# Side-chain replacements in a nanobody against a rhodanese domain-containing protein

The starting design was a 118-residue nanobody (VHH), modelled against a rhodanese domain-containing protein from Cytophagia, possibly one domain of it. All structures and binding effects described here were computed, not measured.

Target sequence: MQKNTFTDISLSEMQQLRSNTDTVVVDVRESWEFEEFNEGGINIPLADIRQKRDLLDPFQTIIVICTNGVRSKVAAMDYCRVPEWADKKILHVKGGIIESV

Starting nanobody: QVQLVESGGGLVQAGGSLRLSCAASGSLASFDGVGWYRQAPGKQRDFLAVIFSDGTTNYADSVKGRFTISRDNAKNTAYLQMNSLKVEDTAVYYCAAYNRSSSGDVYWGQGTQVTVSS

Here is the predicted structure of the unmutated complex.
């Protein structure tokens, strides 16, 4: 079994978990989408996630979100493949900002 | 804008200890976390340790048990105590300050060289 799998969570669960200091929210939408509206966190467009891993290294829990869960699922899968991050929790907001319950 | 300046690097024999300091020109308490990275020649920058504003710490597996991060808010300084040093620890060590929101930039120091000889 792979140790590096992500877990789907709700937008509500994200809002509760993010209060932990070792937890970070990453919005993988384009910068113009984030500027228009967002649910907070750090904006790292999907194309940039590999070159900006330094922003996320210190956190034990990484929550990934986008508009509807499609781009963020790709990011979550990529983060799960980082060998140095084997002990991190990778969480994915299923349905993103718009399609979450 | 915060500026970070590392000090305490130098030459040390394997098995020895060094303490690195990271002095900030602005308030370190305004950041969500302060941490340490290192970069050996020809390698990518490696995360080592972080201390968050509530005192919570995380360490990379490679240094866990040997390195200790701490901070002194009164002196606006973070520290990395490095014990049981190995030749493989030879690198430029960087201090970094983080925030978890908005632009998400990491503010980097200029680095201090640590060389561990056998």
């Amino acid at each position: 079994m792979q140790k590096n799998t992500f877990t789907d969570i709700s937008l509500s669960e994200m809002q509760q978990l993010r209060s932990n200091t070792d937890t970070v929210v990453v919005d993988v939408r384009e910068s113009w989408e984030f500027e228009e509206f967002n649910e907070g966190g750090i904006n790292i467009p999907l194309a940039d996630i590999r070159q900006k891993r330094d922003l996320l290294d210190p956190f034990q829990t990484i929550i990934v979100i986008c508009t509807n869960g499609v781009r963020s699922k790709v990011a979550a899968m990529d983060y799960c493949r980082v060998p140095e991050w084997a002990d991190k929790k990778i969480l994915h907001v299923k349905g993103g900002i718009i399609e979450s319950v | 804008q915060v500026q970070l300046v590392e000090s305490g690097g130098g030459l040390v024999q394997a098995g020895g200890s060094l303490r690195l300091s990271c002095a900030a020109s602005g308030s370190l308490a305004s950041f969500d976390g302060v941490g340490w990275y290192r970069q050996a020649p020809g390698k990518q920058r490696d995360f080592l340790a972080v201390i968050f504003s509530d005192g919570t710490t995380n360490y990379a597996d490679s240094v866990k048990g040997r390195f200790t991060i701490s901070r002194d808010n009164a002196k606006n300084t973070a520290y990395l105590q490095m014990n049981s040093l190995k030749v493989e620890d030879t690198a430029v060590y960087y201090c970094a300050a983080y925030n978890r929101s908005s632009s998400g930039d990491v503010y980097w120091g200029q680095g201090t060289q640590v060389t561990v000889s056998s």

Numbering runs sequentially along each chain, without an antibody scheme. The nanobody's framework residues Tyr37 and Phe47, with Val50 and Phe52 of CDR2 and Tyr98 and Val106 of CDR3, lay against the target's stretch from Asp54 to Phe59. CDR3's Arg100 hydrogen-bonded to the target backbone at Arg18, Asn20 and Thr23, while the nanobody's own Asp54 bonded to target Thr21.

Each mutant carried four replacements in the nanobody and was compared with the current lead, initially the starting design.

## V50F, R100L, S103R and G104R

This mutant ranked far worse than the start. No reliable pose emerged, so any explanation rests on the earlier contacts. Leucine could not reproduce Arg100's hydrogen bonds to the target backbone, and phenylalanine may have crowded target Pro58, where Val50 had rested.

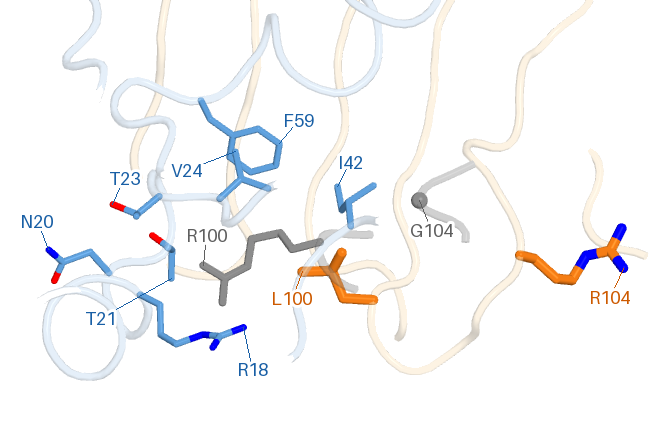
R100L and G104R are laid onto the earlier pose near target Arg18, Asn20, Thr23 and Ile42, with old side chains gray, new ones orange and target residues blue. In every panel, a dashed line is a polar contact in that particular model; the text counts only contacts that most of the models share.

## D54N, Y98P, R100T and G104Y

The predicted effect was strongly negative, again without a dependable pose. Threonine is polar, but probably too short to reach Arg100's partners. Proline removed the ring that Tyr98 had laid on target Pro58 and may also have distorted the base of CDR3.

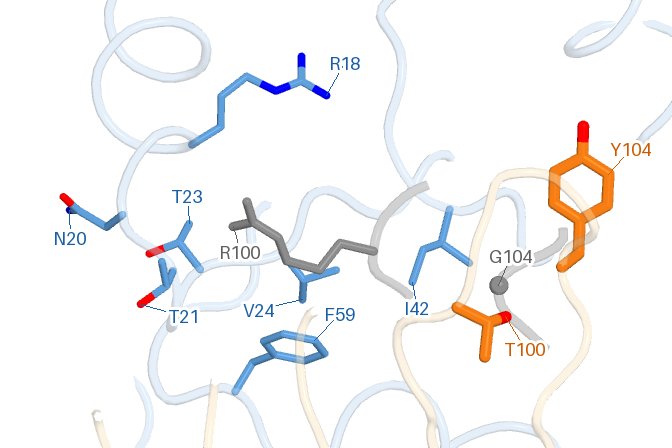
R100T and G104Y are overlaid on the earlier pose beside target Arg18, Asn20, Thr23 and Ile42.

## G33I, N58R, S101W and G104S

This combination scored above the start and became the current lead. In CDR1, Ile33 packed on target Phe59, where glycine had made no steady contact. In CDR3, Trp101 lay against target Arg18 and formed a main-chain hydrogen bond with Gly41, while Ser104 met target Phe34. Arg58 only grazed the target, giving up asparagine's bond to the Pro58 backbone.

The pose also shifted. Framework Arg45 gained a salt bridge to target Asp54, and Tyr98 gained packing on target Ile42 and a bond to the Leu55 backbone. Tyr37 lost its hydrogen bond, and Phe52 lost some packing. The new contacts plausibly outweighed these losses, although no single replacement could be credited.

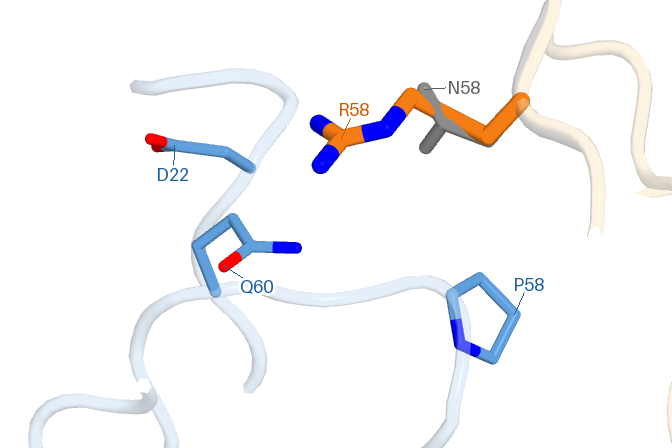
N58R is shown near target Asp22, Pro58 and Gln60, with the old binder laid onto the new pose.

## V50L, R58N, Y98I and S103V

These replacements were predicted to be very harmful, and the complex could not be modelled with confidence. Isoleucine kept position 98 hydrophobic but lacked both the ring and the hydroxyl with which tyrosine had engaged target Ile42 and Leu55. Restoring Asn58 did not rescue the combination.

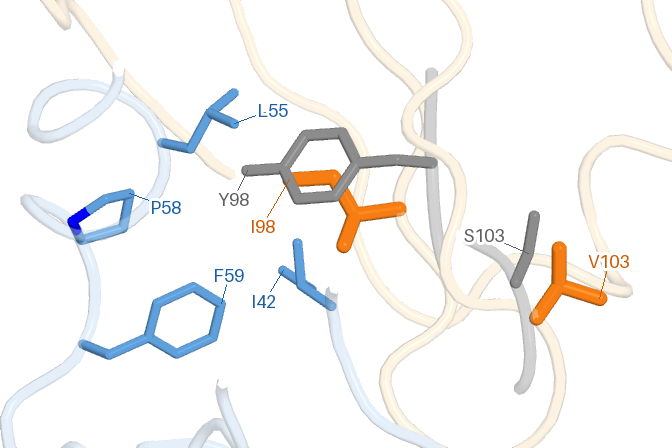
Y98I and S103V appear with target Ile42, Leu55, Pro58 and Phe59.

## F52L, S102D, S103L and V106T

The mutant scored far below the current lead. Leu103 gained packing on target Ile42, Ile44 and Leu55, Thr106 kept valine's contact with Leu55, and Tyr37 recovered its hydrogen bond. However, Leu52 lost phenylalanine's contact with target Phe59, Tyr98 left Ile42, and Asp102 found no steady partner. The new hydrophobic packing apparently could not make up for the lost aromatic contacts.

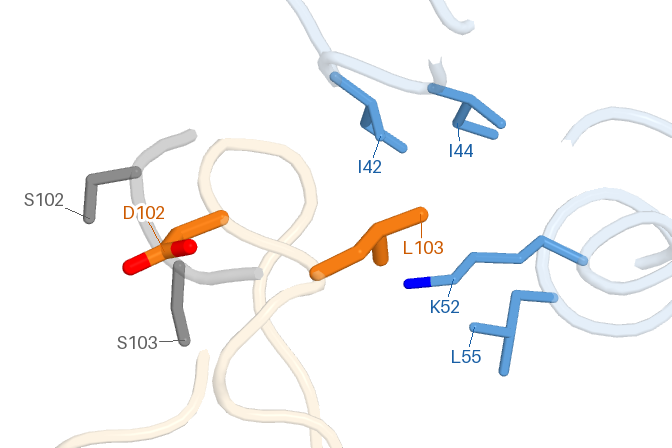
S103L and S102D are shown near target Ile42, Ile44, Lys52 and Leu55, with the old binder laid onto the new pose.

## D54Y, Y98A, S103R and S104D

This set ranked far worse and yielded no trustworthy pose. Alanine stripped away nearly all of the Tyr98 side chain. Aspartate also put a negative charge where Ser104 had touched target Phe34, a residue flanked by glutamates, which may have added repulsion.

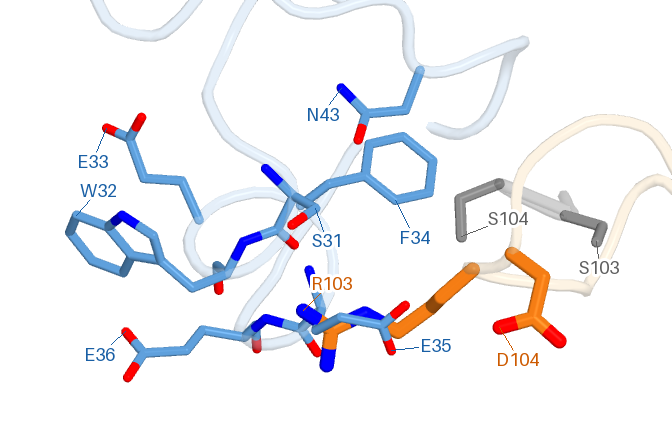
S103R and S104D are overlaid on the earlier pose near target Glu33, Phe34, Glu35 and Asn43.

## R58K, R100G, W101S and S102D

A large negative effect was predicted, with no settled pose. In the current lead, Arg100 bonded to the target backbone at Asn20 and Thr21, and Trp101 covered target Arg18. Glycine and serine removed both long side chains, probably leaving CDR3 little hold on this region.

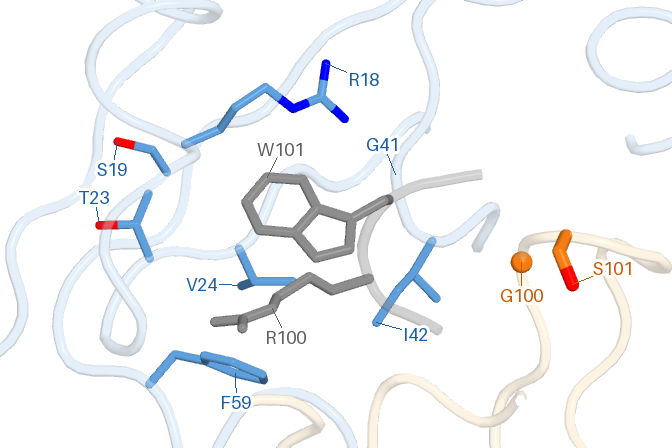
R100G and W101S are laid onto the earlier pose beside target Arg18, Thr23, Gly41 and Phe59.

## F52N, Y98V, R100K and S103N

This mutant fell far below the current lead, and its placement was uncertain. Lysine preserved Arg100's charge but not its flat guanidinium group, which can bridge several backbone carbonyls. Because the rings at 52 and 98 were removed too, the result did not show whether lysine alone would be tolerated.

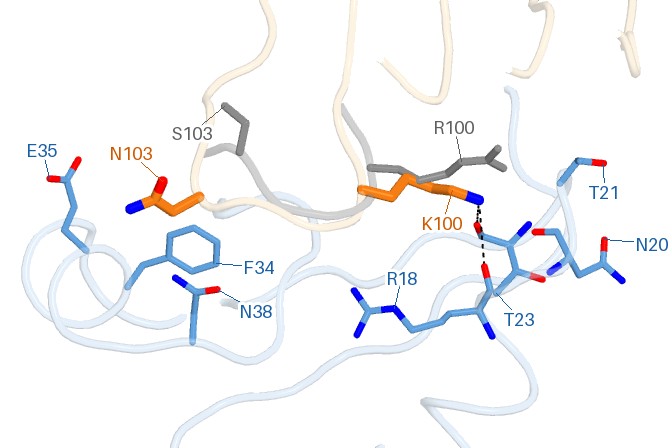
R100K and S103N appear with target Arg18, Asn20, Thr21 and Phe34.

## T56V, R58F, Y98M and S104H

Together these were predicted to be highly harmful, and no convincing complex formed in the model. Flexible methionine could not supply tyrosine's hydrogen bond to target Leu55, and histidine may have been too bulky beside target Phe34. Thr56 and Arg58 had made only glancing contacts, which offered little explanation.

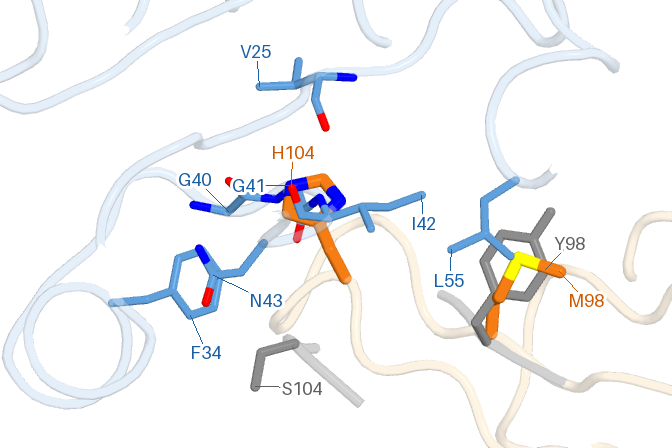
S104H and Y98M are overlaid on the earlier pose near target Phe34, Ile42, Asn43 and Leu55.

## L28I, N99Y, W101Y and S103E

This mutant ranked far better and became the current lead. Tyr101 hydrogen-bonded to the backbone of target Arg18, replacing tryptophan's packing there and its main-chain bond to Gly41. Ile28 and Tyr99 made no steady target contact, and Glu103 merely brushed target Gly41.

Elsewhere, Tyr37 regained its bond to the backbone of target Asp54, Phe52 again packed on target Asp22, and the nanobody's Asp54 bonded to target Thr21, although Arg100 lost its packing on Phe59. Tyr101's hydroxyl may have helped seat the loop, or the other replacements may have altered loop shape. The contacts could not separate these possibilities.

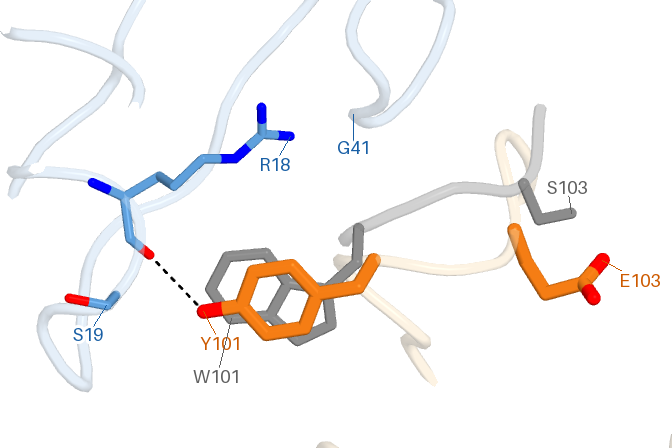
W101Y and S103E are shown with target Arg18, Ser19 and Gly41.

## V50I, T56K, Y98F and S104Q

The predicted effect was sharply negative, and no reliable pose was found. In the new lead, Tyr98 packed on target Ile42, Leu55, Pro58 and Phe59. Phenylalanine kept the ring but lacked the hydroxyl for bonding to the Leu55 backbone. The larger Gln104 may also have disturbed serine's fit against target Phe34 and its main-chain bond to Asn43.

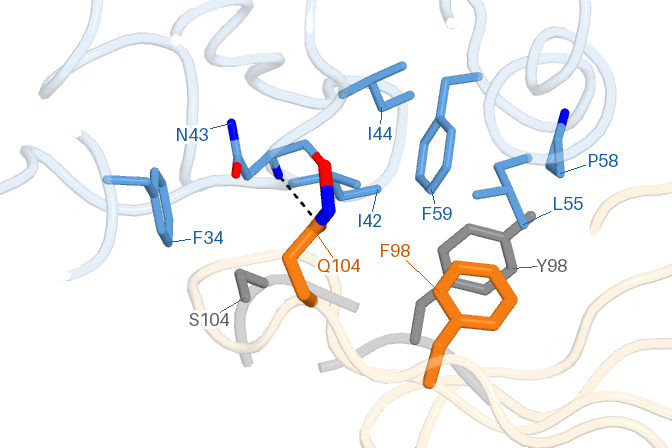
Y98F and S104Q appear among target Phe34, Ile42, Asn43, Leu55, Pro58 and Phe59.

## V50G, F52Y, R58W and V106I

These replacements scored far below the current lead and left the pose unresolved. Arg58 had by now formed hydrogen bonds with target Gln60 and the backbone of Asp57 and Pro58, a network that tryptophan was unlikely to match. Glycine also removed Val50's packing on target Pro58.

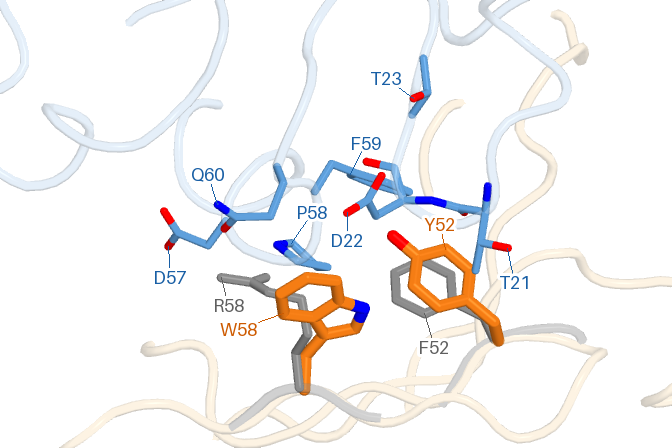
R58W and F52Y are laid onto the earlier pose near target Asp22, Asp57, Pro58, Phe59 and Gln60.

## I33N, F52P, Y98F and R100W

The mutant ranked much worse, with no credible pose. Ile33, Phe52 and Tyr98 had all packed on target Phe59, and asparagine and proline probably broke up that hydrophobic cluster. Tryptophan was also a poor chemical substitute for Arg100, which bonded to the target backbone at Asn20, Thr21 and Thr23.

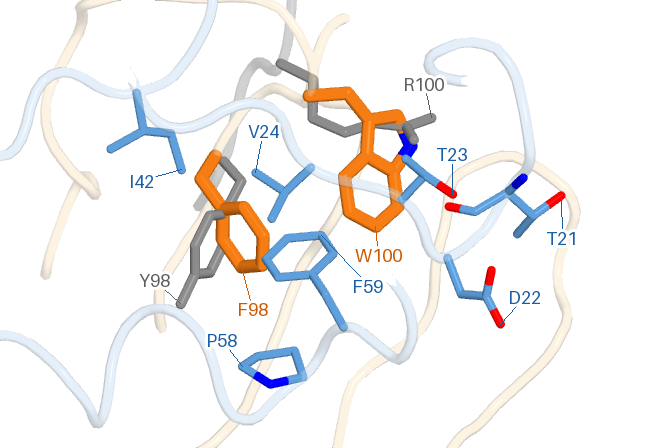
R100W and Y98F are overlaid on the earlier pose beside target Thr21, Thr23, Ile42 and Phe59.

## Y98N, R100S, Y101F and S104H

This combination was predicted to be very harmful. The nanobody adopted a different pose, with Asn98 against target Arg50 and His104 making a main-chain bond to target Gln51. Ser100 and Phe101 had no steady partners. Losing the hydrogen-bonding groups of Tyr98, Arg100 and Tyr101 together may have released CDR3 from its site.

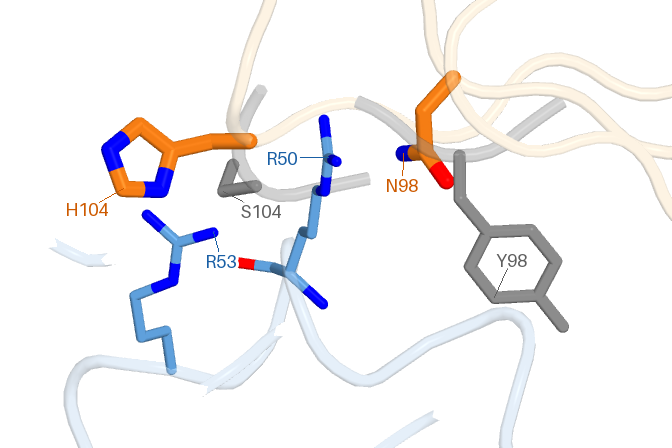
S104H and Y98N are shown near target Arg50 and Arg53, with the old binder laid onto the new pose.

## D54E, R100M, Y101W and V106P

The mutant scored far below the current lead and could not be placed confidently. Methionine offered much of arginine's length without its hydrogen-bond donors, and proline may have bent CDR3 where Val106 met target Leu55. Trp101 had served in an earlier lead, so it was unlikely to explain the whole drop.

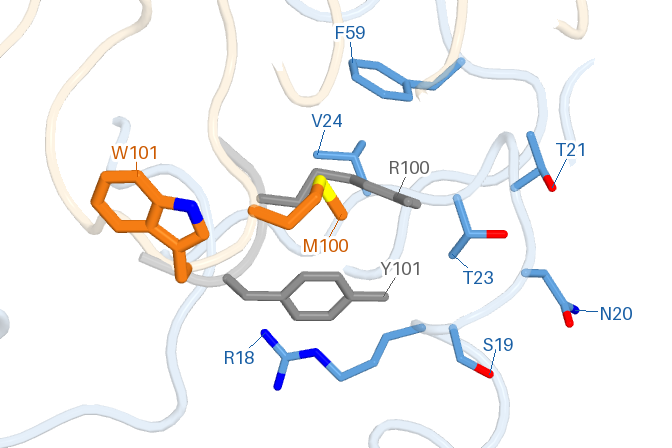
R100M and Y101W are laid onto the earlier pose near target Arg18, Asn20, Thr21 and Thr23.

## F52L, D54L, Y98N and R100W

Here the predicted effect was heavily negative, with no well-defined pose. Leu54 could not hydrogen-bond to target Thr21 as aspartate had, and Trp100 lacked arginine's guanidinium. Leu52 and Asn98 removed the rings beside target Phe59, so polar and hydrophobic contacts probably suffered together.

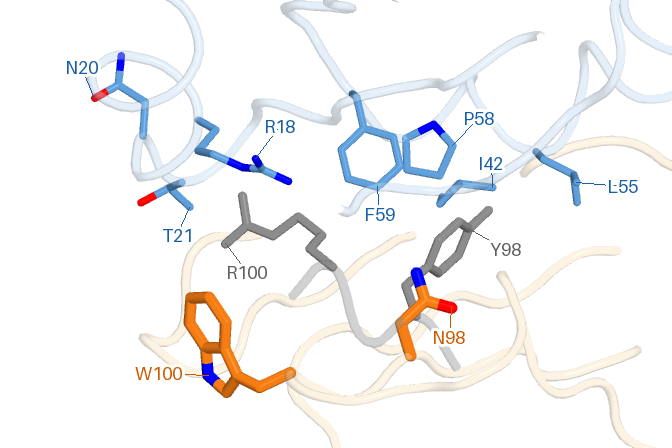
R100W and Y98N are overlaid on the earlier pose among target Asn20, Thr21, Leu55, Pro58 and Phe59.

## F52L, T56K, R58Y and E103L

This mutant ranked far worse than the current lead. It moved to another surface, where Leu52 met target Met77, Tyr58 packed on target Val70, Lys73 and Val74, and Leu103 touched target Arg53. Lys56 had no steady partner. Tyr98 and Arg100 were both retained, which suggested that CDR2 contacts also helped hold the lead's pose.

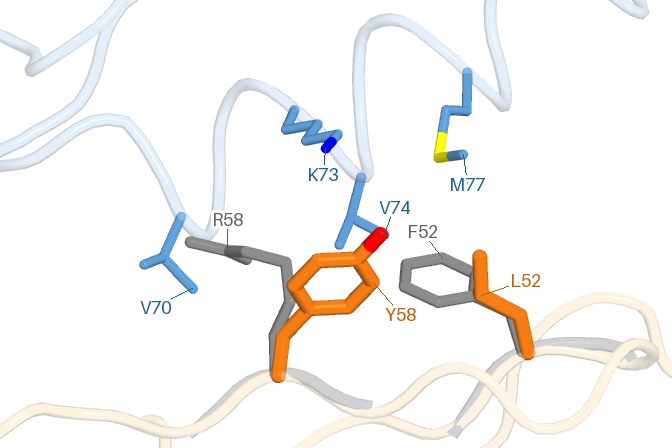
R58Y and F52L are shown near target Val70, Lys73, Val74 and Met77, with the old binder laid onto the new pose.

## The final design

The best design overall carried L28I, G33I, N58R, N99Y, S101Y, S103E and G104S. It ranked far better than the start, and its interface was predicted with confidence.

Final nanobody: QVQLVESGGGLVQAGGSLRLSCAASGSIASFDIVGWYRQAPGKQRDFLAVIFSDGTTRYADSVKGRFTISRDNAKNTAYLQMNSLKVEDTAVYYCAAYYRYSESDVYWGQGTQVTVSS

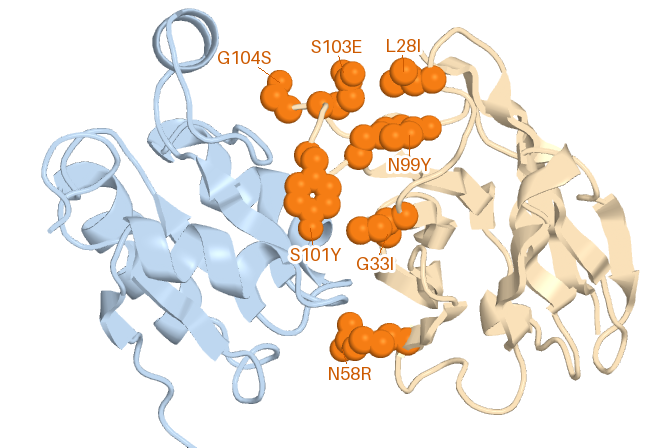
The whole final complex shows the target in pale blue, the binder in pale orange and the side chains that differ from the start as orange spheres.

## What this target wants from a binder

The predictions favored hydrophobic cover over target Ile42, Leu55, Pro58 and Phe59. Tyr98 sat at its center, offering a ring for packing and a hydroxyl for the Leu55 backbone. Ile33 and Phe52 covered Phe59, Phe47 and Val50 covered Pro58, and Val106 and Trp108 covered Leu55.

Around this patch, they favored side chains that donate hydrogen bonds to the target backbone: Arg100 at Asn20, Thr21 and Thr23, Tyr101 at Arg18, Arg58 at Asp57 and Pro58, and Tyr37 at Asp54. Arg45 added a salt bridge to target Asp54, the nanobody's Asp54 bonded to Thr21, and a small serine at 104 fitted beside Phe34.

The predictions argued most consistently against replacing Tyr98, Arg100 or Phe52, and against side chains larger than serine at 104. Every such mutant ranked far worse, as did those that lost the original site despite forming contacts elsewhere. Since replacements always came in groups, these preferences remain inferences about individual positions.